# Antibody substitutions against a DUF4160 domain-containing protein

The target, a DUF4160 domain-containing protein from *Paraburkholderia*: MPIIARIDGLIIVIYPHDHTPPHVHVLGPDGEIIYELNCPAGPVSIREVRGYSEREARKLAKRVNELVPFLCSAWKGIHA

The starting Fv, with heavy (H:) and light (L:) chains each numbered sequentially: VH: QVQLVQSGAEVKKPGASVKVSCKAFGYNFFLDYIHWVRQAPGQGLEWVGWIFNVFDSTRYAQKFQGRVTMTRDTSISTAYMELSRLRSDDTAVYYCARLEGEDRPALDSWGQGTMVTVSS VL: DIQMTQSPSSVSASVGDRVTIACQASQYVSNLLNWYQQRPGKAPQLLIYKASNLQSGVPSRFSGSGSGTDFTLTINSLQPEDFATYYCQQDRFRNVTFGGGTKLEIK

Here is the predicted structure of the unmutated complex.
Amino acid sequence: MPIIARIDGLIIVIYPHDHTPPHVHVLGPDGEIIYELNCPAGPVSIREVRGYSEREARKLAKRVNELVPFLCSAWKGIHA
Amino acid sequence: QVQLVQSGAEVKKPGASVKVSCKAFGYNFFLDYIHWVRQAPGQGLEWVGWIFNVFDSTRYAQKFQGRVTMTRDTSISTAYMELSRLRSDDTAVYYCARLEGEDRPALDSWGQGTMVTVSS
Amino acid sequence: DIQMTQSPSSVSASVGDRVTIACQASQYVSNLLNWYQQRPGKAPQLLIYKASNLQSGVPSRFSGSGSGTDFTLTINSLQPEDFATYYCQQDRFRNVTFGGGTKLEIK
């Protein structure tokens, strides 16, 4: 299962078949947001927003940034 | 590769309900959306709604609110659409489909369609 | 709700022609605009995703362009098998919307 973490009722996913650059899918009940991680230290960049507003994506990015070291390590472990 | 197989054609009277199934064969049903799209004879494509399987969350087009219910059973990789209080203008082919983001475009698959005929 | 307007609603063209089909969104959809081909009696098939990306197996004579609200599908050197109806579709928002379709008839 490619679920890496959960935050505030959302799921952070890294798919085994995803390609560089390192990124995560943040999935929610109403859509998804793709963040480029900009490893190793971020900050994340918004790649794509579906269902959510741009404002919601920018606010959530702050929470995702707190996890960037962990998410970058997870990406590396999945795509080694 | 993803394949979507739908239940067979249905003939219904006005006021009845219909439940159409869509069985998925492939990877990632749990993290997928299943969309339902209908097409009346000679008409264009009309989006009915989607279900996001992992959250069991749904979104319906406004004209179907209150008449449609979308569900799924992840243990058998099957999505369902139930439409109630049928009327003659619900006669259409109903498709299920996957519409994925950039990382999975090769998995965009449509079911074969299910003809629902509503007549007295 | 967001509306998708396709033009023209139908077009007749000859084999070898270049055909352009337009799709206009009533709101900004970024590049989250897809194109589908539907041959008579068949389920729709994905042609182009995210405005300009060709789906695997689609001939290179098909191309898409645009961003924001204005999008085009172009068929270069039309072939007999391209006789079909074409739909645009946005998936930027919670609701999904299809265009009204463009029927391509070959003279």
């Amino acid at each position: 299962m490619p679920i890496i973490a959960r935050i505030d009722g959302l799921i952070i996913v890294i798919y085994p078949h995803d390609h560089t650059p390192p990124h995560v899918h943040v999935l929610g009940p109403d859509g998804e947001i793709i963040y480029e991680l900009n490893c190793p230290a971020g900050p994340v960049s918004i790649r794509e927003v579906r269902g959510y507003s741009e404002r919601e994506a920018r606010k959530l990015a702050k929470r995702v940034n707190e996890l960037v070291p962990f998410l970058c390590s997870a990406w590396k472990g999945i795509h080694a | 590769q993803v394949q979507l197989v739908q239940s067979g054609a249905e003939v219904k009277k006005p006021g009845a309900s219909v439940k159409v199934s869509c069985k998925a064969f492939g990877y990632n049903f749990f993290l997928d959306y299943i969309h339902w799209v209908r097409q009346a004879p000679g008409q264009g494509l009309e989006w009915v709604g989607w279900i996001f399987n992992v959250f069991d969350s749904t979104r319906y087009a406004q004209k179907f609110q209150g008449r449609v219910t979308m569900t799924r059973d992840t243990s058998i990789s099957t999505a369902y659409m139930e439409l109630s209080r049928l009327r003659s203008d619900d006669t259409a082919v109903y498709y299920c489909a996957r519409l994925e983001g950039e990382d999975r475009p090769a998995l965009d698959s449509w079911g074969q369609g299910t003809m629902v005929t509503v007549s007295s | 709700d967001i509306q998708m307007t396709q033009s023209p609603s139908s077009v007749s063209a000859s084999v070898g022609d270049r055909v352009t089909i337009a799709c206009q969104a009533s709101q900004y959809v970024s590049n989250l605009l897809n194109w589908y081909q539907q041959r008579p009696g068949k389920a729709p098939q994905l042609l182009i995703y995210k405005a300009s990306n060709l789906q695997s197996g689609v001939p290179s004579r098909f191309s898409g362009s645009g961003s924001g609200t204005d999008f085009t599908l172009t068929i270069n050197s039309l072939q007999p098998e391209d006789f079909a109806t074409y739909y645009c579709q946005q998936d930027r928002f919670r609701n999904v919307t299809f265009g009204g379709g463009t029927k391509l008839e070959i003279k």

All structures and binding outcomes here are computed predictions, and none comes from an experiment.

## Mutant 1

Q: What does H:D103T/L:L32M/L:D91W do to the starting baseline?

A: It ranks worse. L:Trp91 lies against target Arg50 but cannot keep the salt bridge of L:Asp91. L:Met32 loses leucine's contact with that arginine, and H:Thr103 gives up a hydrogen bond to target His23. The missing charge pair is a plausible cause, though no substitution is isolated.

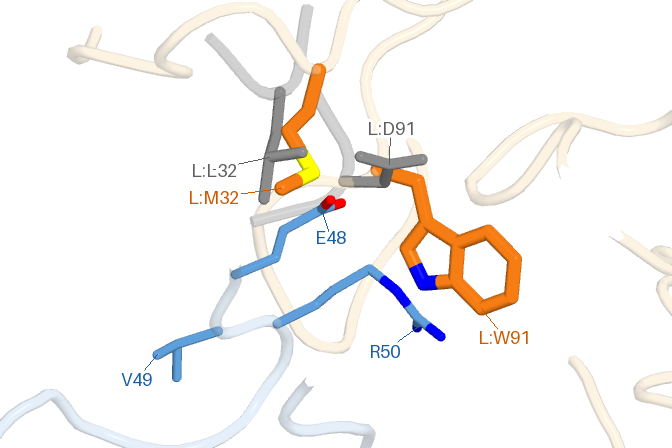
L:L32M/L:D91W near Glu48 and Arg50, with old side chains gray, new ones orange and target residues blue. Here and below, any dashes link polar atoms that lie close in one sampled model; a bond that most other predictions lack is treated as absent in the text.

## Mutant 2

Q: How does L:R94K, in CDR-L3, fare?

A: Predicted affinity increases, and this becomes the baseline. Lysine still rests against target Asp30 and Gly51, but lacks arginine's salt bridge to the former and hydrogen bond to the latter's backbone. These contacts do not explain the gain.

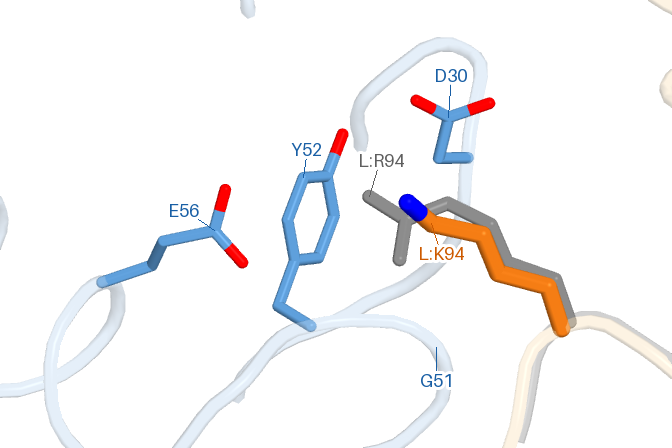
L:R94K beside target Asp30 and Gly51.

## Mutant 3

Q: What follows from H:F55S in CDR-H2?

A: Computed binding goes down. Phenylalanine covers target Ile11, Leu27, Gly28 and Pro29, whereas serine makes no lasting contact. Nearby H:Ser57 also loses its hydrogen bond to the Pro29 backbone. This nonpolar patch seems to need a large hydrophobic partner.

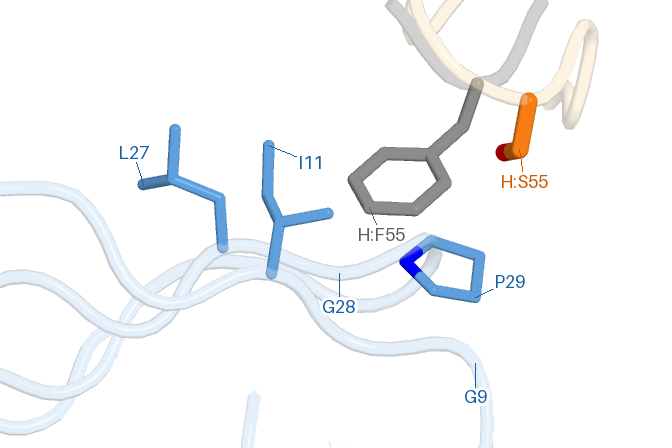
H:F55S beside target Ile11, Leu27, Gly28 and Pro29.

## Mutant 4

Q: And H:S57Y, in the same loop?

A: It ranks far worse. Tyrosine touches target Pro29 without serine's hydrogen bond to its backbone, and H:Phe55 loses its hold on target Leu27, Gly28 and Pro29. The added bulk probably unseats the loop.

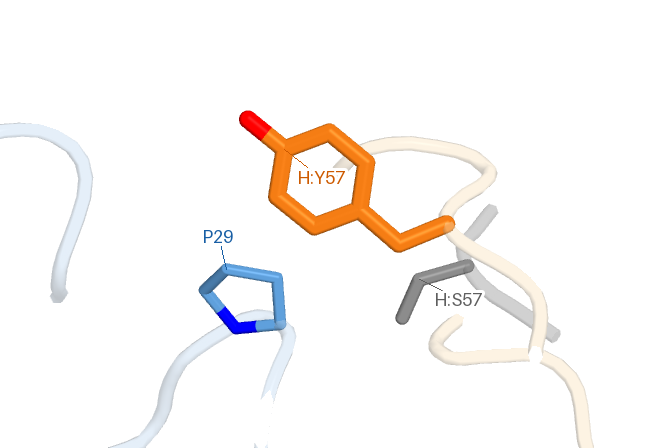
H:S57Y beside target Pro29.

## Mutant 5

Q: What happens with H:L31I/H:F55I/L:K94R?

A: Predicted affinity decreases sharply. H:Ile31 adds contacts with target Ile3 and Tyr15, and L:Arg94 forms salt bridges to target Asp30 and Glu56. However, H:Ile55 reaches only Pro29 of the nonpolar patch, and the H:Ser57 hydrogen bond disappears. The CDR-H2 losses may outweigh the additions, and the earlier favorable lysine is also undone.

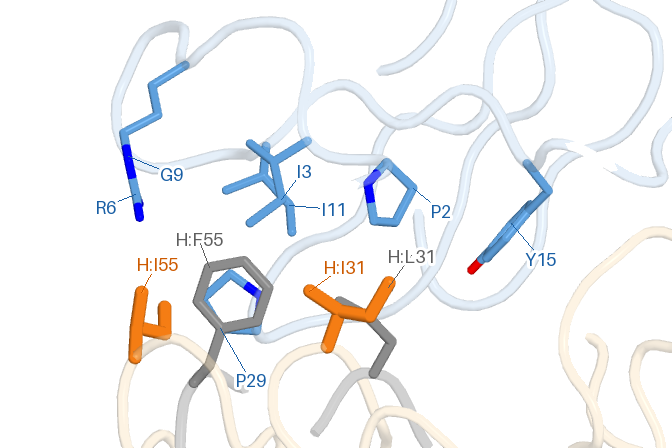
H:L31I/H:F55I near target Pro2, Ile3, Tyr15 and Pro29.

## Mutant 6

Q: Where does H:Y33W, in CDR-H1, rank?

A: It ranks better and is carried forward. Tyrosine only grazes target Asp30, Gly31 and Glu32, while tryptophan settles against Gly31. Glycine leaves its backbone exposed, which may suit a broad, flat ring. Elsewhere, L:Lys94 gains a hydrogen bond to the target's Gly51 backbone, and H:Pro105 loses contact with target Arg50.

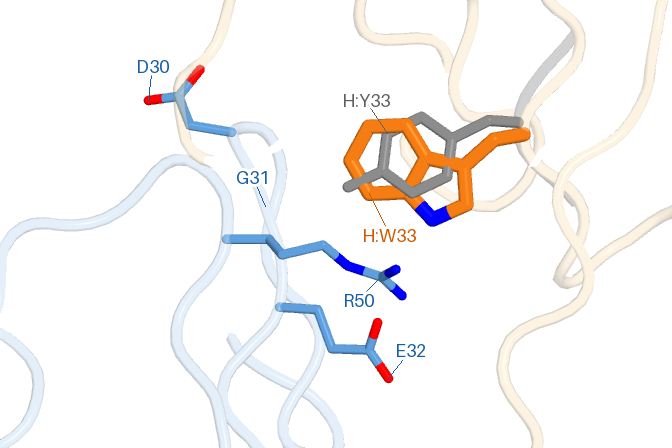
H:Y33W beside target Asp30, Gly31 and Glu32.

## Mutant 7

Q: What is the effect of L:R92Q in CDR-L3?

A: The calculation strongly disfavors it. Arginine lies along target Val49 and hydrogen-bonds to the backbones of Val49 and Tyr52, while its own backbone pairs with target Gly51. Glutamine keeps none of this, and L:Leu32 parts from target Glu48 and Arg50. A long, positive side chain may help seat this loop.

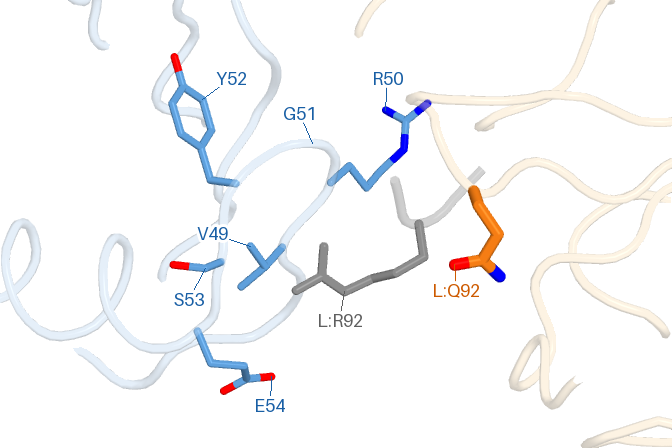
L:R92Q beside target Val49, Gly51 and Tyr52.

## Mutant 8

Q: How does H:W33Y/H:F52R/L:L32W compare with the baseline?

A: Computed binding falls steeply. H:Phe52 sits against target Leu27 and Gly28; arginine keeps the Leu27 contact, adding hydrogen bonds to the target backbone and a salt bridge to Glu32. H:Tyr33 trades the Gly31 contact for a hydrogen bond to target Glu32, and L:Trp32 keeps leucine's partners. Burying a charge and removing H:Trp33 may cost more than the new bonds repay.

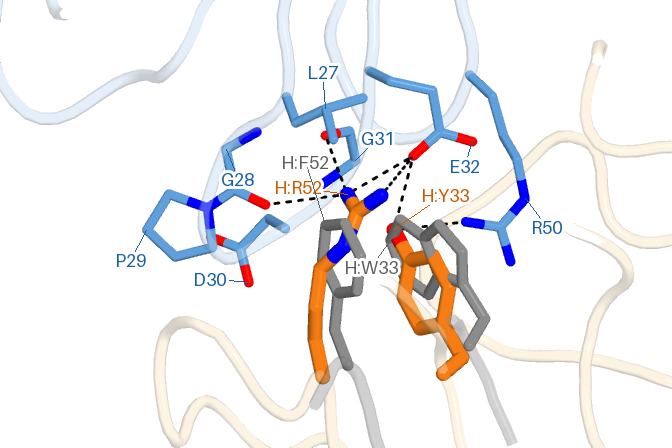
H:W33Y/H:F52R near target Leu27, Gly28, Gly31 and Glu32.

## Mutant 9

Q: What about H:W33S/H:S57T/L:R92K?

A: It ranks far below the baseline. H:Ser33 no longer reaches target Gly31, and H:Thr57 lacks the hydrogen bond to target Pro29. L:Lys92 loses the bond to target Tyr52 but gains a salt bridge to Glu54. The heavy-chain losses are reasonable suspects, although the effects cannot be separated.

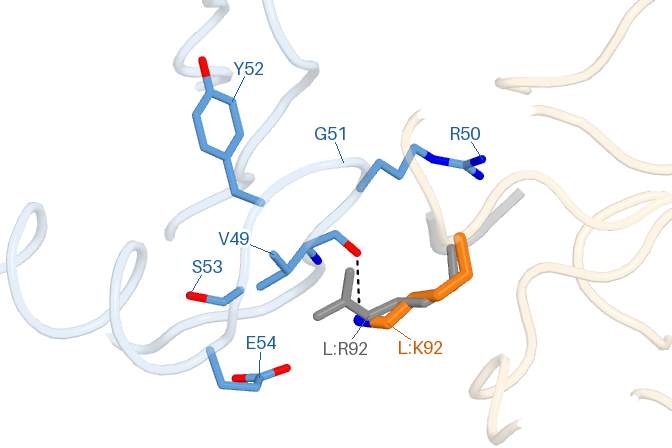
L:R92K beside target Val49, Gly51, Tyr52 and Glu54.

## Mutant 10

Q: How does the calculation treat H:G101P/L:R92Y/L:K94D?

A: It is strongly disfavored. No reliable binding arrangement emerges, so the new contacts are unknown. Proline could constrain CDR-H3 where glycine skims target Tyr15, His25 and Glu32. The light chain also gives up its backbone-binding arginine and puts an acid where L:Lys94 meets target Asp30.

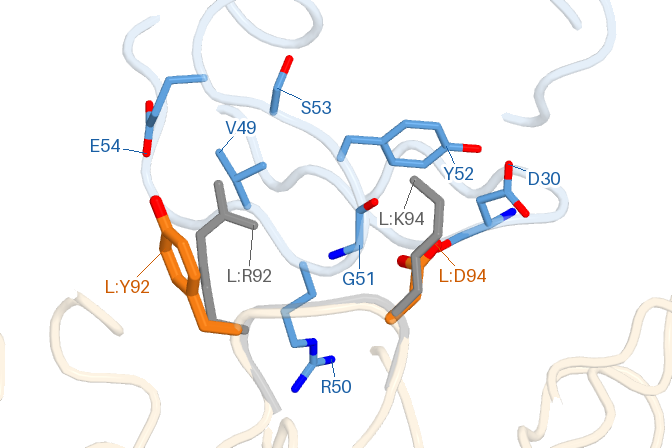
L:R92Y/L:K94D laid onto the baseline's pose, near target Asp30, Val49 and Gly51.

## Mutant 11

Q: What does L:L32E do in CDR-L1?

A: Predicted affinity decreases greatly. Leucine touches both Glu48 and Arg50 of the target. Glutamate forms a salt bridge to Arg50 but brings its negative charge close to Glu48, and L:Arg92 loses its bond to target Tyr52. Repulsion probably contributes: a new charge has to suit all its neighbors.

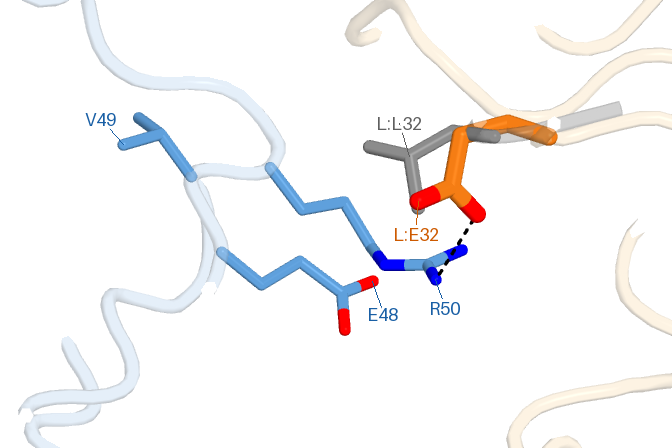
L:L32E beside target Glu48 and Arg50.

## Mutant 12

Q: How does H:S57E fare in CDR-H2?

A: It ranks much worse. The modelled complex is too uncertain to show what replaces serine's bond to target Pro29. Together with the tyrosine and threonine mutants, this suggests a site closely fitted to serine's small size and hydroxyl.

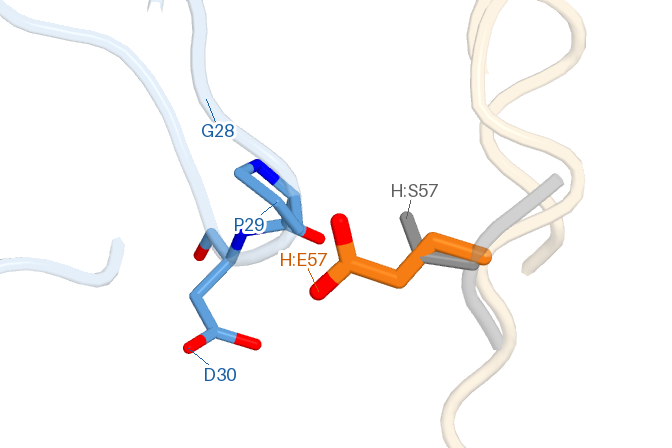
H:S57E laid onto the baseline's pose, near target Gly28, Pro29 and Asp30.

## Mutant 13

Q: What comes of H:F55H/H:E102F/L:R92V?

A: Computed binding goes down sharply, and the Fv cannot be placed with confidence. In the baseline, H:Glu102 touches target Tyr15 near Asp18. Any effect of changing it is obscured by the removal of H:Phe55 and L:Arg92, whose contacts with the nonpolar patch and target backbone are likely missed.

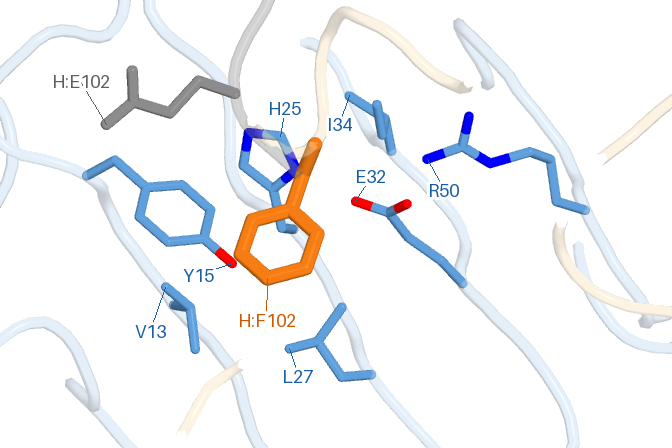
H:E102F laid onto the baseline's pose, near target Tyr15, His25 and Glu32.

## Mutant 14

Q: What happens with H:E100N in CDR-H3?

A: Predicted affinity is about the same, so the baseline stays. Neither side chain makes a persistent target contact, which may be why removing the charge matters little.

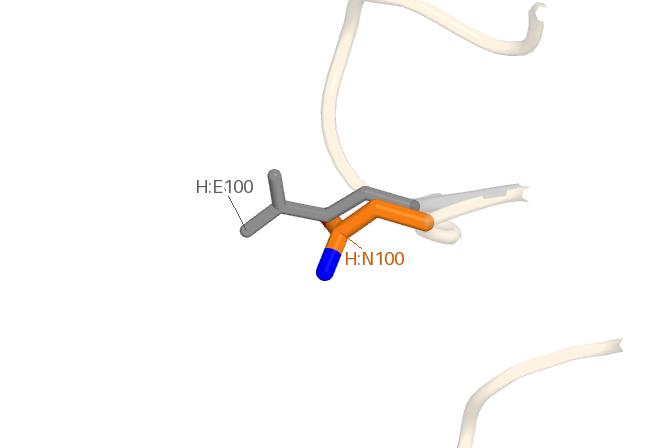
H:E100N, with no target residue close enough to be drawn.

## Mutant 15

Q: And H:L99Y/H:E100N/H:D103N, all in CDR-H3?

A: The calculation favors it, making it the baseline. H:Leu99 only brushes target Arg50, whereas tyrosine rests against it and hydrogen-bonds to both Arg50 and Glu32. H:Asn103 removes a negative charge near target Asp18 and swaps a hydrogen bond to His23 for one to the His17 backbone. The H:Pro105 backbone also bonds to Arg50, while L:Lys94 loses its bond to target Gly51.

H:Asn100 hardly reaches target Tyr15 and was neutral alone. The gain therefore probably comes from the tyrosine's contacts, reduced repulsion, or both.

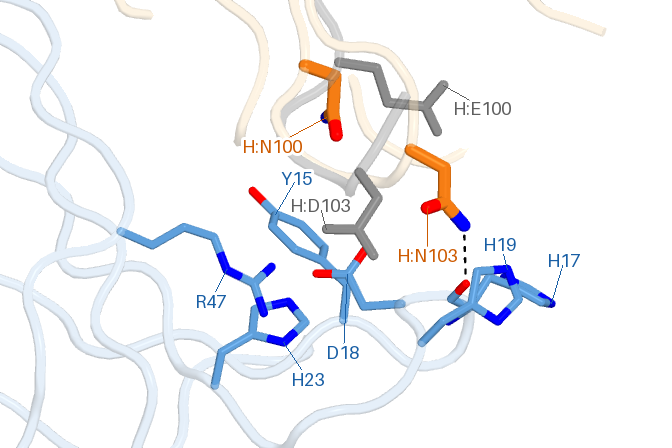
H:E100N/H:D103N near target Tyr15, His17, Asp18 and His23.

## Mutant 16

Q: What does L:R92K do on its own?

A: It ranks about level and is not kept. Lysine preserves the backbone pairing with target Gly51 while losing arginine's contacts with Val49 and Tyr52. Since glutamine lost that pairing too, the pairing or the positive charge may be what matters most.

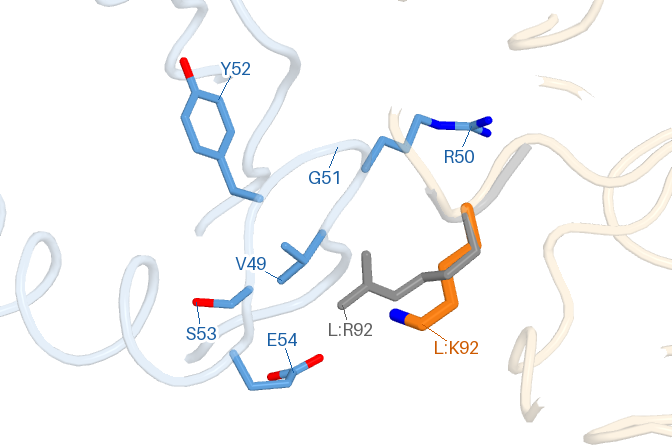
L:R92K beside target Val49, Gly51 and Tyr52.

## Mutant 17

Q: How does L:F93T, in CDR-L3, compare?

A: Computed binding is essentially unchanged, and the baseline stands. Both residues merely graze target Gly51, so the ring appears to contribute little.

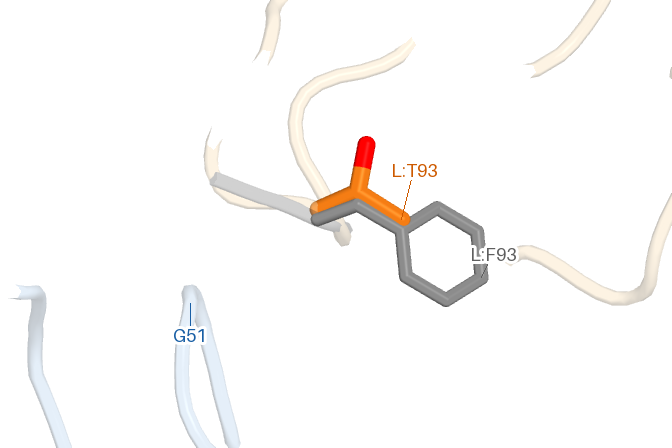
L:F93T beside target Gly51.

## What the predictions favor

The best design carries H:Y33W/H:L99Y/H:E100N/H:D103N/L:R94K. It ranks far better than the start and has a confidently predicted interface.

Its sequence: VH: QVQLVQSGAEVKKPGASVKVSCKAFGYNFFLDWIHWVRQAPGQGLEWVGWIFNVFDSTRYAQKFQGRVTMTRDTSISTAYMELSRLRSDDTAVYYCARYNGENRPALDSWGQGTMVTVSS VL: DIQMTQSPSSVSASVGDRVTIACQASQYVSNLLNWYQQRPGKAPQLLIYKASNLQSGVPSRFSGSGSGTDFTLTINSLQPEDFATYYCQQDRFKNVTFGGGTKLEIK

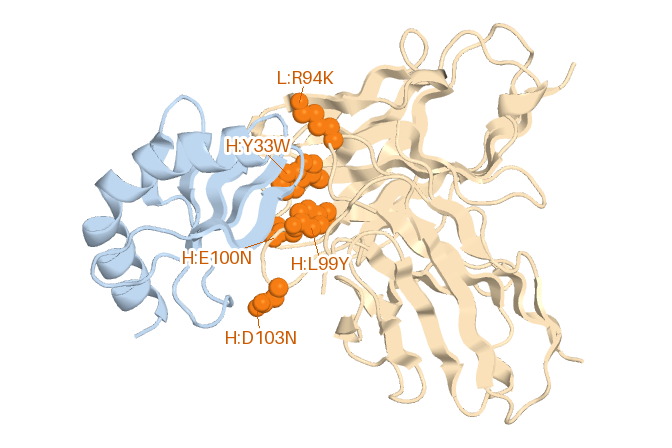
The final complex, with the target pale blue, the binder pale orange and side chains that differ from the start as orange spheres.

Around target Ile11 and Leu27 to Gly31, the predictions favor aromatic coverage from H:Trp33, H:Phe55 and probably H:Phe52, with a small H:Ser57 bonding to the Pro29 backbone.

Around target Arg50, they favor nonpolar L:Leu32. Combined substitutions also suggest value in acidic L:Asp91 and hydrogen-bonding H:Tyr99 there, and in neutral H:Asn103 near target Asp18. Along target Val49 to Tyr52, L:Arg92 or L:Lys92 maintains the backbone pairing, and L:Lys94 is preferred to arginine. Positions H:100 and L:93 tolerate the substitutions tried.

The predictions argue against shrinking H:Phe55, enlarging H:Ser57, removing the positive side chain at L:92, or placing an acid beside target Glu48. They also caution against trading nonpolar contacts for extra salt bridges, since several mutants that gain one rank far worse.